Side-chain swaps in a nanobody against a cupin domain protein

The target is a cupin domain-containing protein from Candidatus Methanoperedens nitroreducens.

Target sequence: MIEMKDALQTAPTVYTLLMENDRVRVLDVRVKPGEKVAMHAHPDHVAYVLGGQRLKFTSKDGKSKEYELKAGQVLWIEAGPHSVENISKVEAHVIMVELKPLIRPEIL

Starting nanobody, numbered sequentially along the chain: QVQLQESGGGLVQAGGSLRLSCAASGSTRPFYYMGWYRQAPGKQREFVAISWGYYTDYAGSVKGRFTISRDNAKNTVYLQMNSLEPEDTAVYYCNVYYQGREYWGQGTQVTVSA

Structure prediction before any mutation:
Amino acid sequence: MIEMKDALQTAPTVYTLLMENDRVRVLDVRVKPGEKVAMHAHPDHVAYVLGGQRLKFTSKDGKSKEYELKAGQVLWIEAGPHSVENISKVEAHVIMVELKPLIRPEIL
Amino acid sequence: QVQLQESGGGLVQAGGSLRLSCAASGSTRPFYYMGWYRQAPGKQREFVAISWGYYTDYAGSVKGRFTISRDNAKNTVYLQMNSLEPEDTAVYYCNVYYQGREYWGQGTQVTVSA
């Protein structure tokens, strides 16, 4: 069975809760130089980059992609599991806005 | 292309149980958002339950009686329905949200007799 573990449970030193309501969960994300973060999942989210240089994301199937970070950058990232490694000498600092599913009591 | 196939519906007496299944295809990875809605004749389709990551949420009318679960290896979501009541009679639809779009199954009929 493939596990979809929560980020706060998996990496509480990397992810810090800033606020949460019925629509969003906002996390402060800090990944130290060389730090590796074990496989975990996020819902669909927006990432606002405050600082950093380069992160390597590895998905559940083992495929990796590197992203160059620039302050002020805004990204949409689809829900799913990944692991993260800071492959640079600069701390990555991101504000992450996770979107909760819109539950509609009735659909027209 | 995402495709959903519900199964497990049928006729059951009040107080009985049924287990619905929804097999999903069209992605090599498990879908993150999987859920159930239902529609009784003459009514709007209404929310029943959703599984998203390790979270679950339920409509108030089914909480404590229905349990959503999933098998990510099979990309399948289940709805265990216990203590069924006549007002649970409806077509039950599997629902997936993926890449900005909603996908629906064809539905499976659940009929609860008094």

All structures here are computed, and each effect comes from comparing modelled interfaces, with nothing measured.

1. What does I50L, in the nanobody's CDR2, do to the starting design? Prediction: binding weakens. Ile50 lies against the target's Pro101 and Ile103, whereas leucine reaches only Pro101. Farther off, the backbone hydrogen bond from binder Arg45 to target Ile107 is among the contacts lost. Isoleucine's branching seems to fit better, and the start remains the working design.

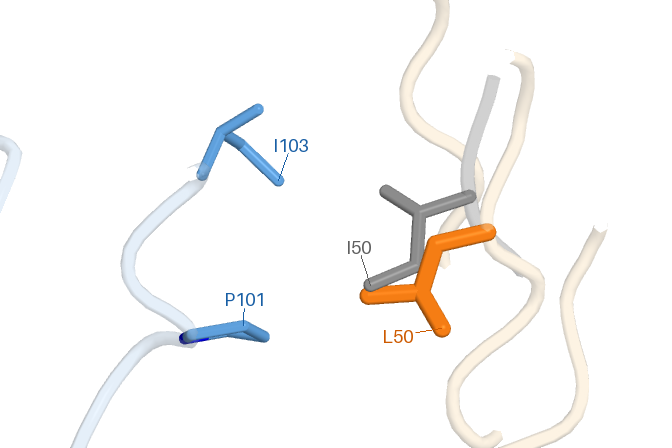
I50L beside target Pro101 and Ile103, with the old side chain gray, the new one orange and target residues blue. The close-ups each come from a single predicted structure, whose polar contacts are dashed; the text goes by what most predictions agree on, which may be fewer bonds.

2. What happens with D57N/Q99S/G100T, one swap in CDR2 and two in CDR3? Prediction: binding strengthens, and this candidate becomes the working design. Asn57 keeps aspartate's contact with target Ile103, Ser99 hydrogen-bonds to target Glu78 where glutamine only rested against it, and Thr100 reaches target Trp76, which glycine did not. Binder Tyr97 also gains a hydrogen bond to target Arg104. No swap can be credited alone.

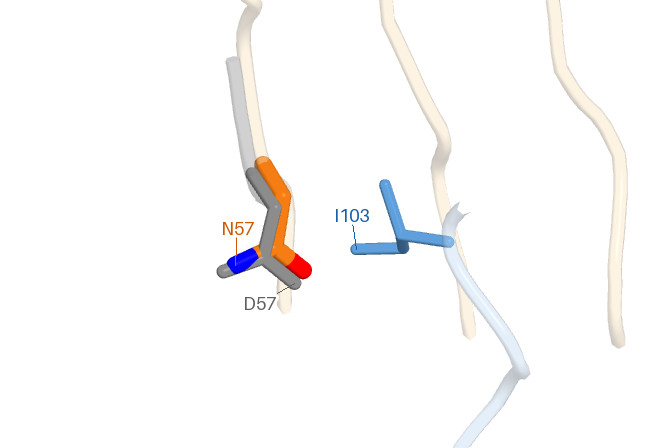
D57N beside target Ile103.

3. How does G53L, in CDR2, fare? Prediction: it strengthens binding and is carried forward. Glycine hardly grazes target Met4, while leucine nestles against Met4, His42 and Pro43. Binder Tyr32 trades the target's His42 and Pro43 for Gly80 and Pro81. Leucine probably covers a largely nonpolar patch that glycine left underfilled.

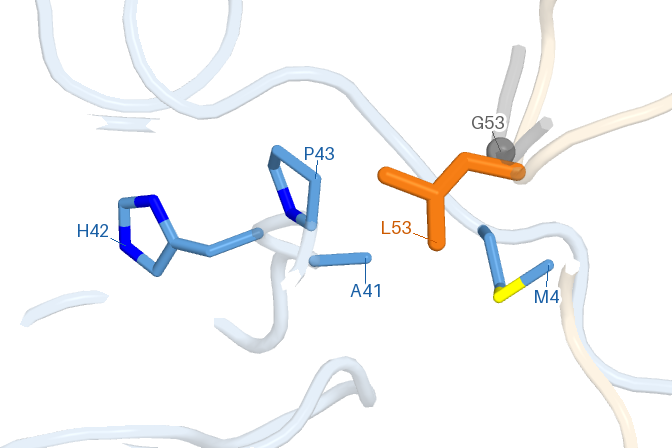
G53L among target Met4, Ala41, His42 and Pro43.

4. What follows from R29S, in CDR1? Prediction: binding is essentially unchanged, so Arg29 stays. Arginine forms a salt bridge with target Glu78 and a hydrogen bond to the backbone of target Ala79, and serine makes no lasting contact. Those bonds may be worth little because water competes for the same groups.

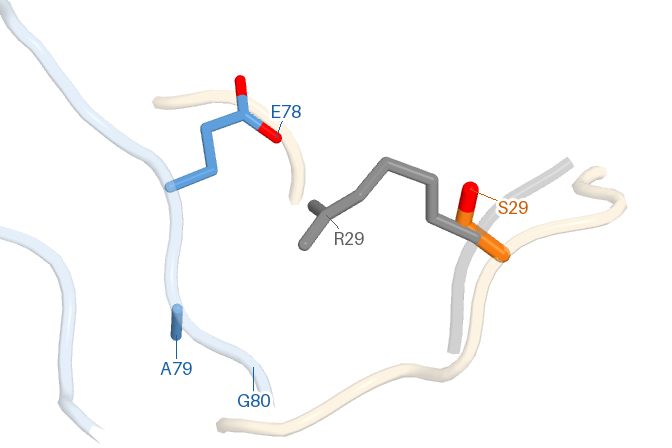
R29S near target Glu78, Ala79 and Gly80.

5. What is the effect of S99N, in CDR3? Prediction: weaker binding, and the swap is dropped. Serine's hydrogen bond to target Glu78 gives way to a glancing contact. Asparagine can also donate hydrogen bonds, so the short hydroxyl side chain presumably has the better geometry.

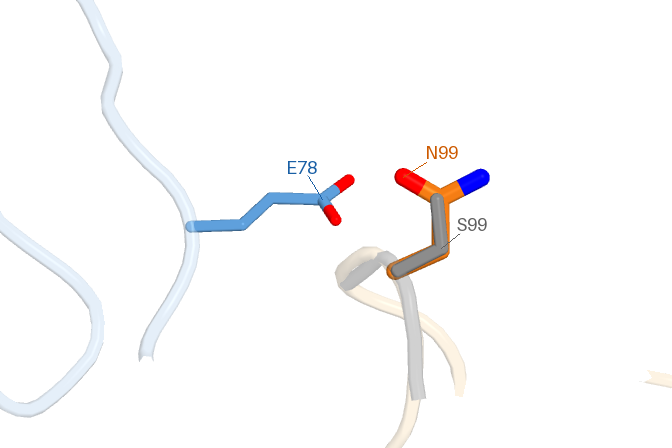
S99N beside target Glu78.

6. What about L53F, in CDR2? Prediction: it weakens binding, and Leu53 remains. Phenylalanine keeps the target's Met4, His42 and Pro43 and adds Ala41 and Ala79. However, binder Tyr32 loses target Pro81, and binder Tyr33 loses target Ala79. The ring appears to gain its contacts by crowding its neighbours.

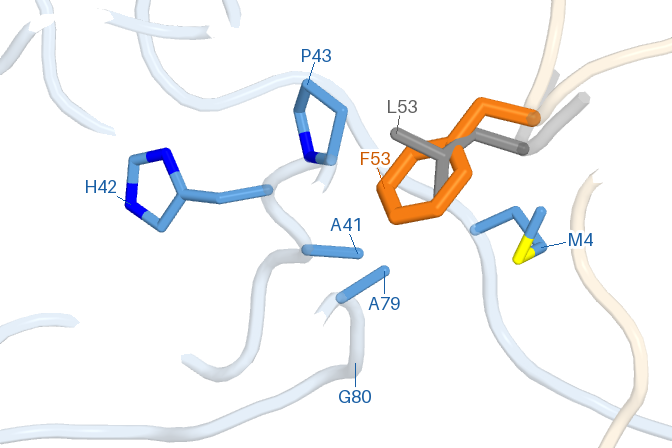
L53F among target Met4, Ala41, His42, Pro43, Ala79 and Gly80.

7. What does Y54M, in CDR2, bring? Prediction: stronger binding, so Met54 joins the working design. Tyrosine and methionine both rest against target Met4 and Lys5, so the contacts do not explain the gain. A flexible nonpolar chain may simply settle more comfortably there.

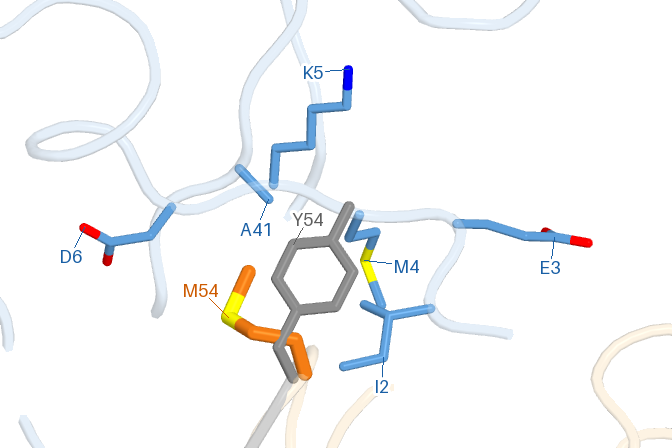
Y54M near target Met4, Lys5 and Asp6.

8. How does the interface respond to Y33K, in CDR1? Prediction: binding weakens sharply, and Tyr33 is kept. Tyrosine hydrogen-bonds to the backbone of target Asp44 and lies against Asp44, Ala79 and Pro101, whereas lysine retains only Pro101. Binder Arg29 and Tyr97 also lose hydrogen bonds. A positive charge near an aspartate is apparently no substitute for the ring and its hydroxyl.

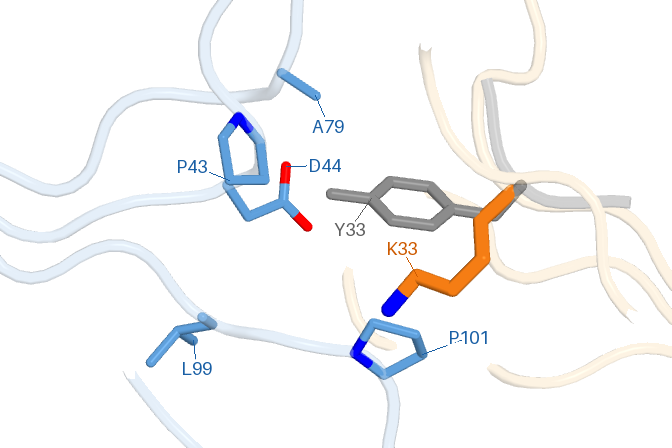
Y33K near target Pro43, Asp44, Ala79 and Pro101.

9. What comes of Y55L, in CDR2? Prediction: much weaker binding, and the candidate is set aside. Tyr55 hydrogen-bonds to target Asp6, which leucine's side chain cannot do. The variant cannot be placed reliably on the target, so its contacts are unknown and the cause is uncertain.

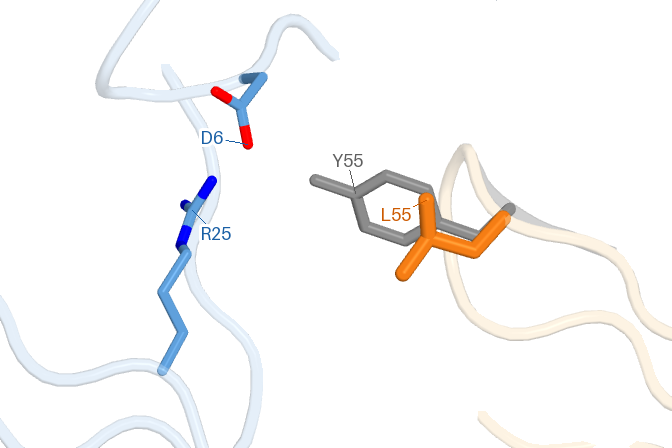
Y55L, overlaid on the earlier design's pose, near target Asp6 and Arg25.

10. Where does M54G, in CDR2, lead? Prediction: binding weakens, so methionine stays. Its contacts with target Met4 and Lys5 shrink to a faint brush with Met4. Binder Tyr32 and Asn72 pick up target Ile2, but this does not seem to repay the missing side chain.

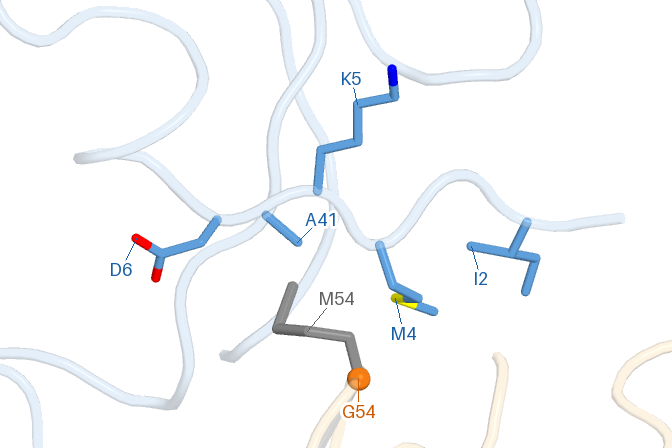
M54G near target Ile2, Met4, Lys5 and Asp6.

11. What does L53F do now that its CDR2 neighbour is Met54? Prediction: it weakens binding greatly and is again discarded. Phenylalanine once more adds target Ala41 and Ala79, while binder Tyr32 loses target Pro81 and Tyr33 loses target Ala79. Met54 gains a contact with target Asp6. Crowding remains plausible, though the contacts do not explain the larger penalty.

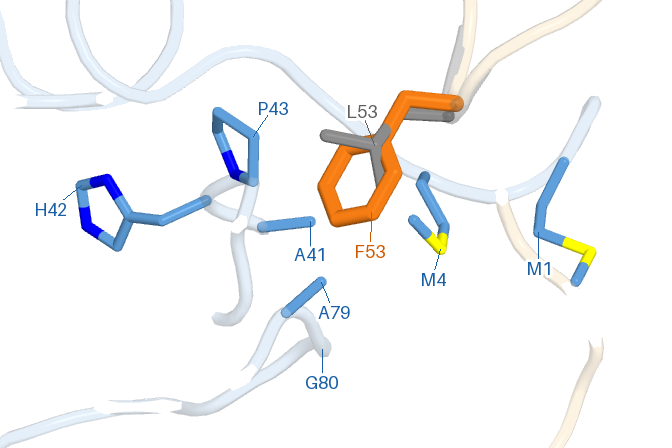
L53F among target Met4, Ala41, His42, Pro43 and Ala79.

12. How does Y55F, in CDR2, compare with the working design? Prediction: it binds more weakly, and Tyr55 is retained. Without the hydroxyl, the hydrogen bond to target Asp6 becomes a marginal touch, and binder Tyr97 also loses its bond to target Arg104. The loss is milder than with leucine, suggesting that both ring and hydroxyl contribute.

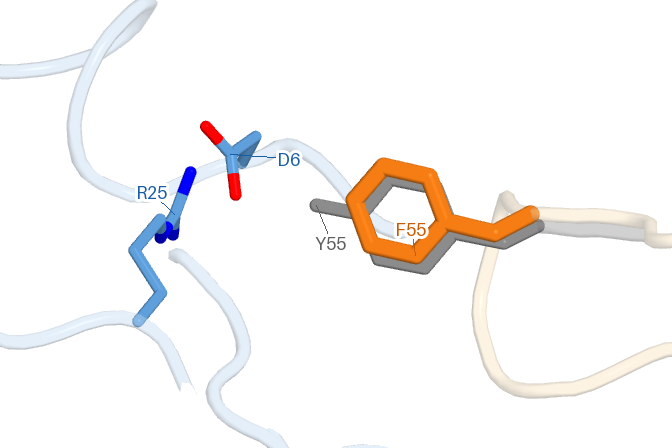
Y55F near target Asp6 and Arg25.

13. What results from Y97Q, in CDR3? Prediction: binding holds about level, and Tyr97 stays. Tyrosine hydrogen-bonds to target Arg104, while glutamine lies against target Leu102 and bonds to its backbone. One polar attachment seems to make up for the other.

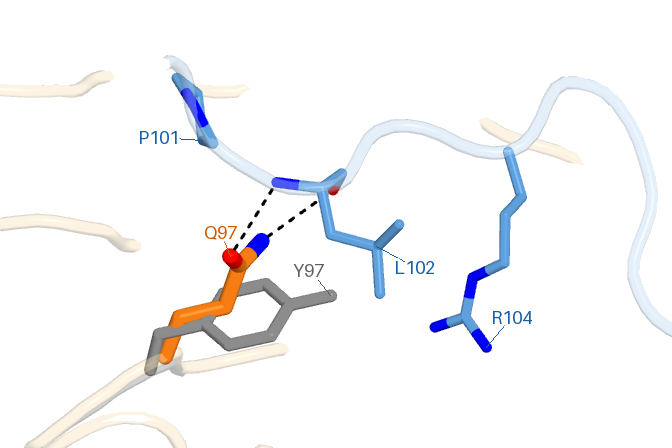
Y97Q near target Pro101, Leu102 and Arg104.

14. What happens with N57L, in CDR2? Prediction: binding is far weaker, so Asn57 remains. Both side chains touch target Ile103, but with leucine the framework loosens its hold. Binder Tyr37 loses target Ile107, Gln44 loses target Leu108, and Arg45 loses its backbone hydrogen bond to Ile107. Leucine may nudge the target's C-terminal tail out of position, even though it looks like a natural partner for isoleucine.

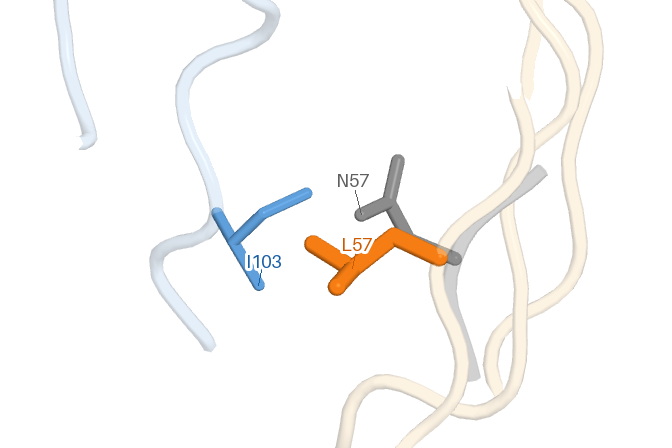
N57L beside target Ile103.

15. What is the effect of R29L/L53D/S99A, one swap in each CDR? Prediction: a steep drop in binding, and none is kept. The swaps remove the Arg29 and Ser99 groups that bond to target Glu78, and put a charge where Leu53 met target Met4, His42 and Pro43. No dependable binding arrangement emerges, and the blame cannot be divided.

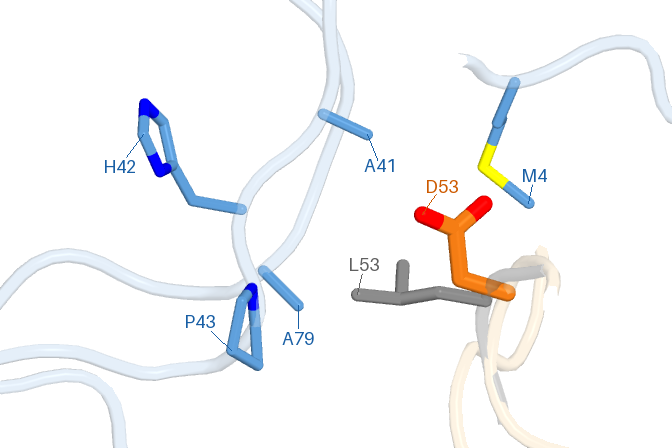
L53D, overlaid on the earlier design's pose, near target Met4, His42 and Pro43.

16. How does Y55W, in CDR2, fare? Prediction: binding changes little, and tyrosine stays. Tryptophan gives up the hydrogen bond to target Asp6 but lies against Asp6 and Pro43, and binder Met54 also reaches Asp6. The broader ring plausibly makes up for the bond in a way that phenylalanine and leucine cannot.

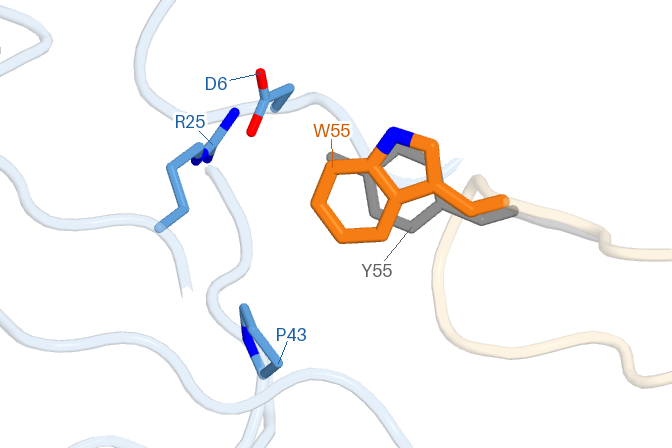
Y55W near target Asp6, Arg25 and Pro43.

17. What follows from T100I, in CDR3? Prediction: binding is about the same, so Thr100 remains. Both branched side chains rest against target Trp76, which suggests that this contact does not need threonine's hydroxyl.

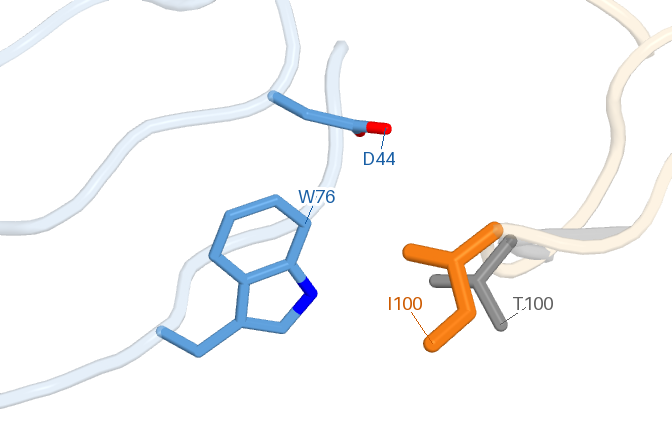
T100I near target Asp44 and Trp76.

18. What does M54D, in CDR2, do? Prediction: it weakens binding and is not adopted. Aspartate keeps methionine's contact with target Met4 but loses Lys5, forming no salt bridge despite the opposite charge. As with glycine, it may lack the reach and nonpolar surface this spot favors.

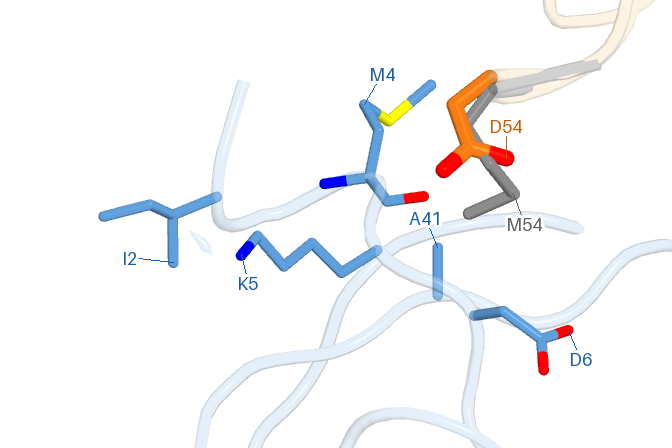
M54D near target Met4, Lys5 and Asp6.

19. What comes of Y33H, in CDR1? Prediction: binding weakens, and Tyr33 stays. Like lysine, histidine holds only target Pro101, losing Asp44, its backbone hydrogen bond and Ala79. The penalty is smaller than with lysine, but the shorter ring probably cannot span the site.

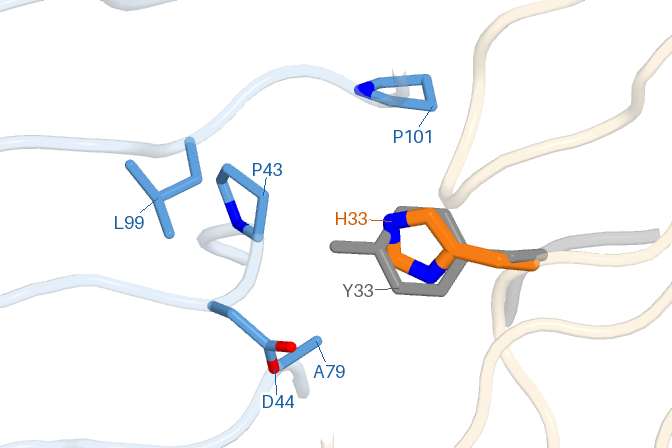
Y33H near target Pro43, Asp44, Ala79 and Pro101.

The best design carries G53L/Y54M/D57N/Q99S/G100T. Its interface is modelled with confidence, and it is predicted to bind far more strongly than the start.

Final nanobody: QVQLQESGGGLVQAGGSLRLSCAASGSTRPFYYMGWYRQAPGKQREFVAISWLMYTNYAGSVKGRFTISRDNAKNTVYLQMNSLEPEDTAVYYCNVYYSTREYWGQGTQVTVSA

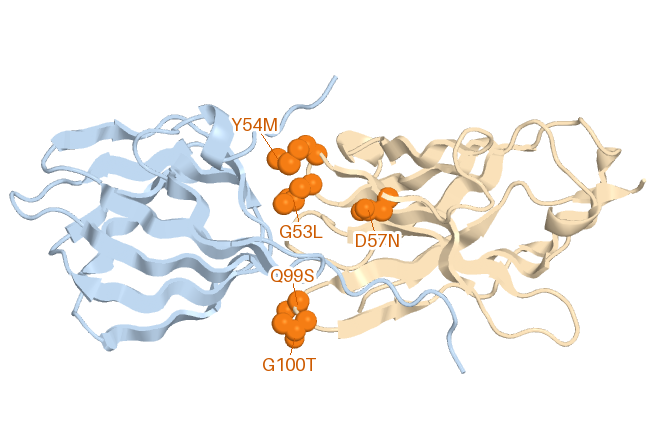
The final complex, with the target pale blue, the binder pale orange and side chains that differ from the start as orange spheres.

What does this target want from a binder? Around its Met4, His42 and Pro43, the predictions favor moderately sized nonpolar side chains, namely leucine at binder position 53 and methionine at 54. They favor tyrosine at 33 to span target Asp44, Ala79 and Pro101, and tyrosine or tryptophan at 55 beside target Asp6. Serine suits position 99, opposite target Glu78, while positions 29, 97 and 100 tolerate the single swaps tried.

Along the target's tail, from Pro101 to Leu108, the predictions favor Ile50 and Asn57 over leucine. The binder's Tyr37, Gln44, Arg45, Phe47, Trp52, Glu102 and Trp104 also hold this stretch in the model, though none is varied here. Elsewhere, the choices to avoid are glycine or phenylalanine at 53, glycine or aspartate at 54, lysine or histidine at 33, leucine or phenylalanine at 55, and asparagine at 99. Overall, the predictions favor side chains that fill their own site while leaving their neighbours' contacts intact.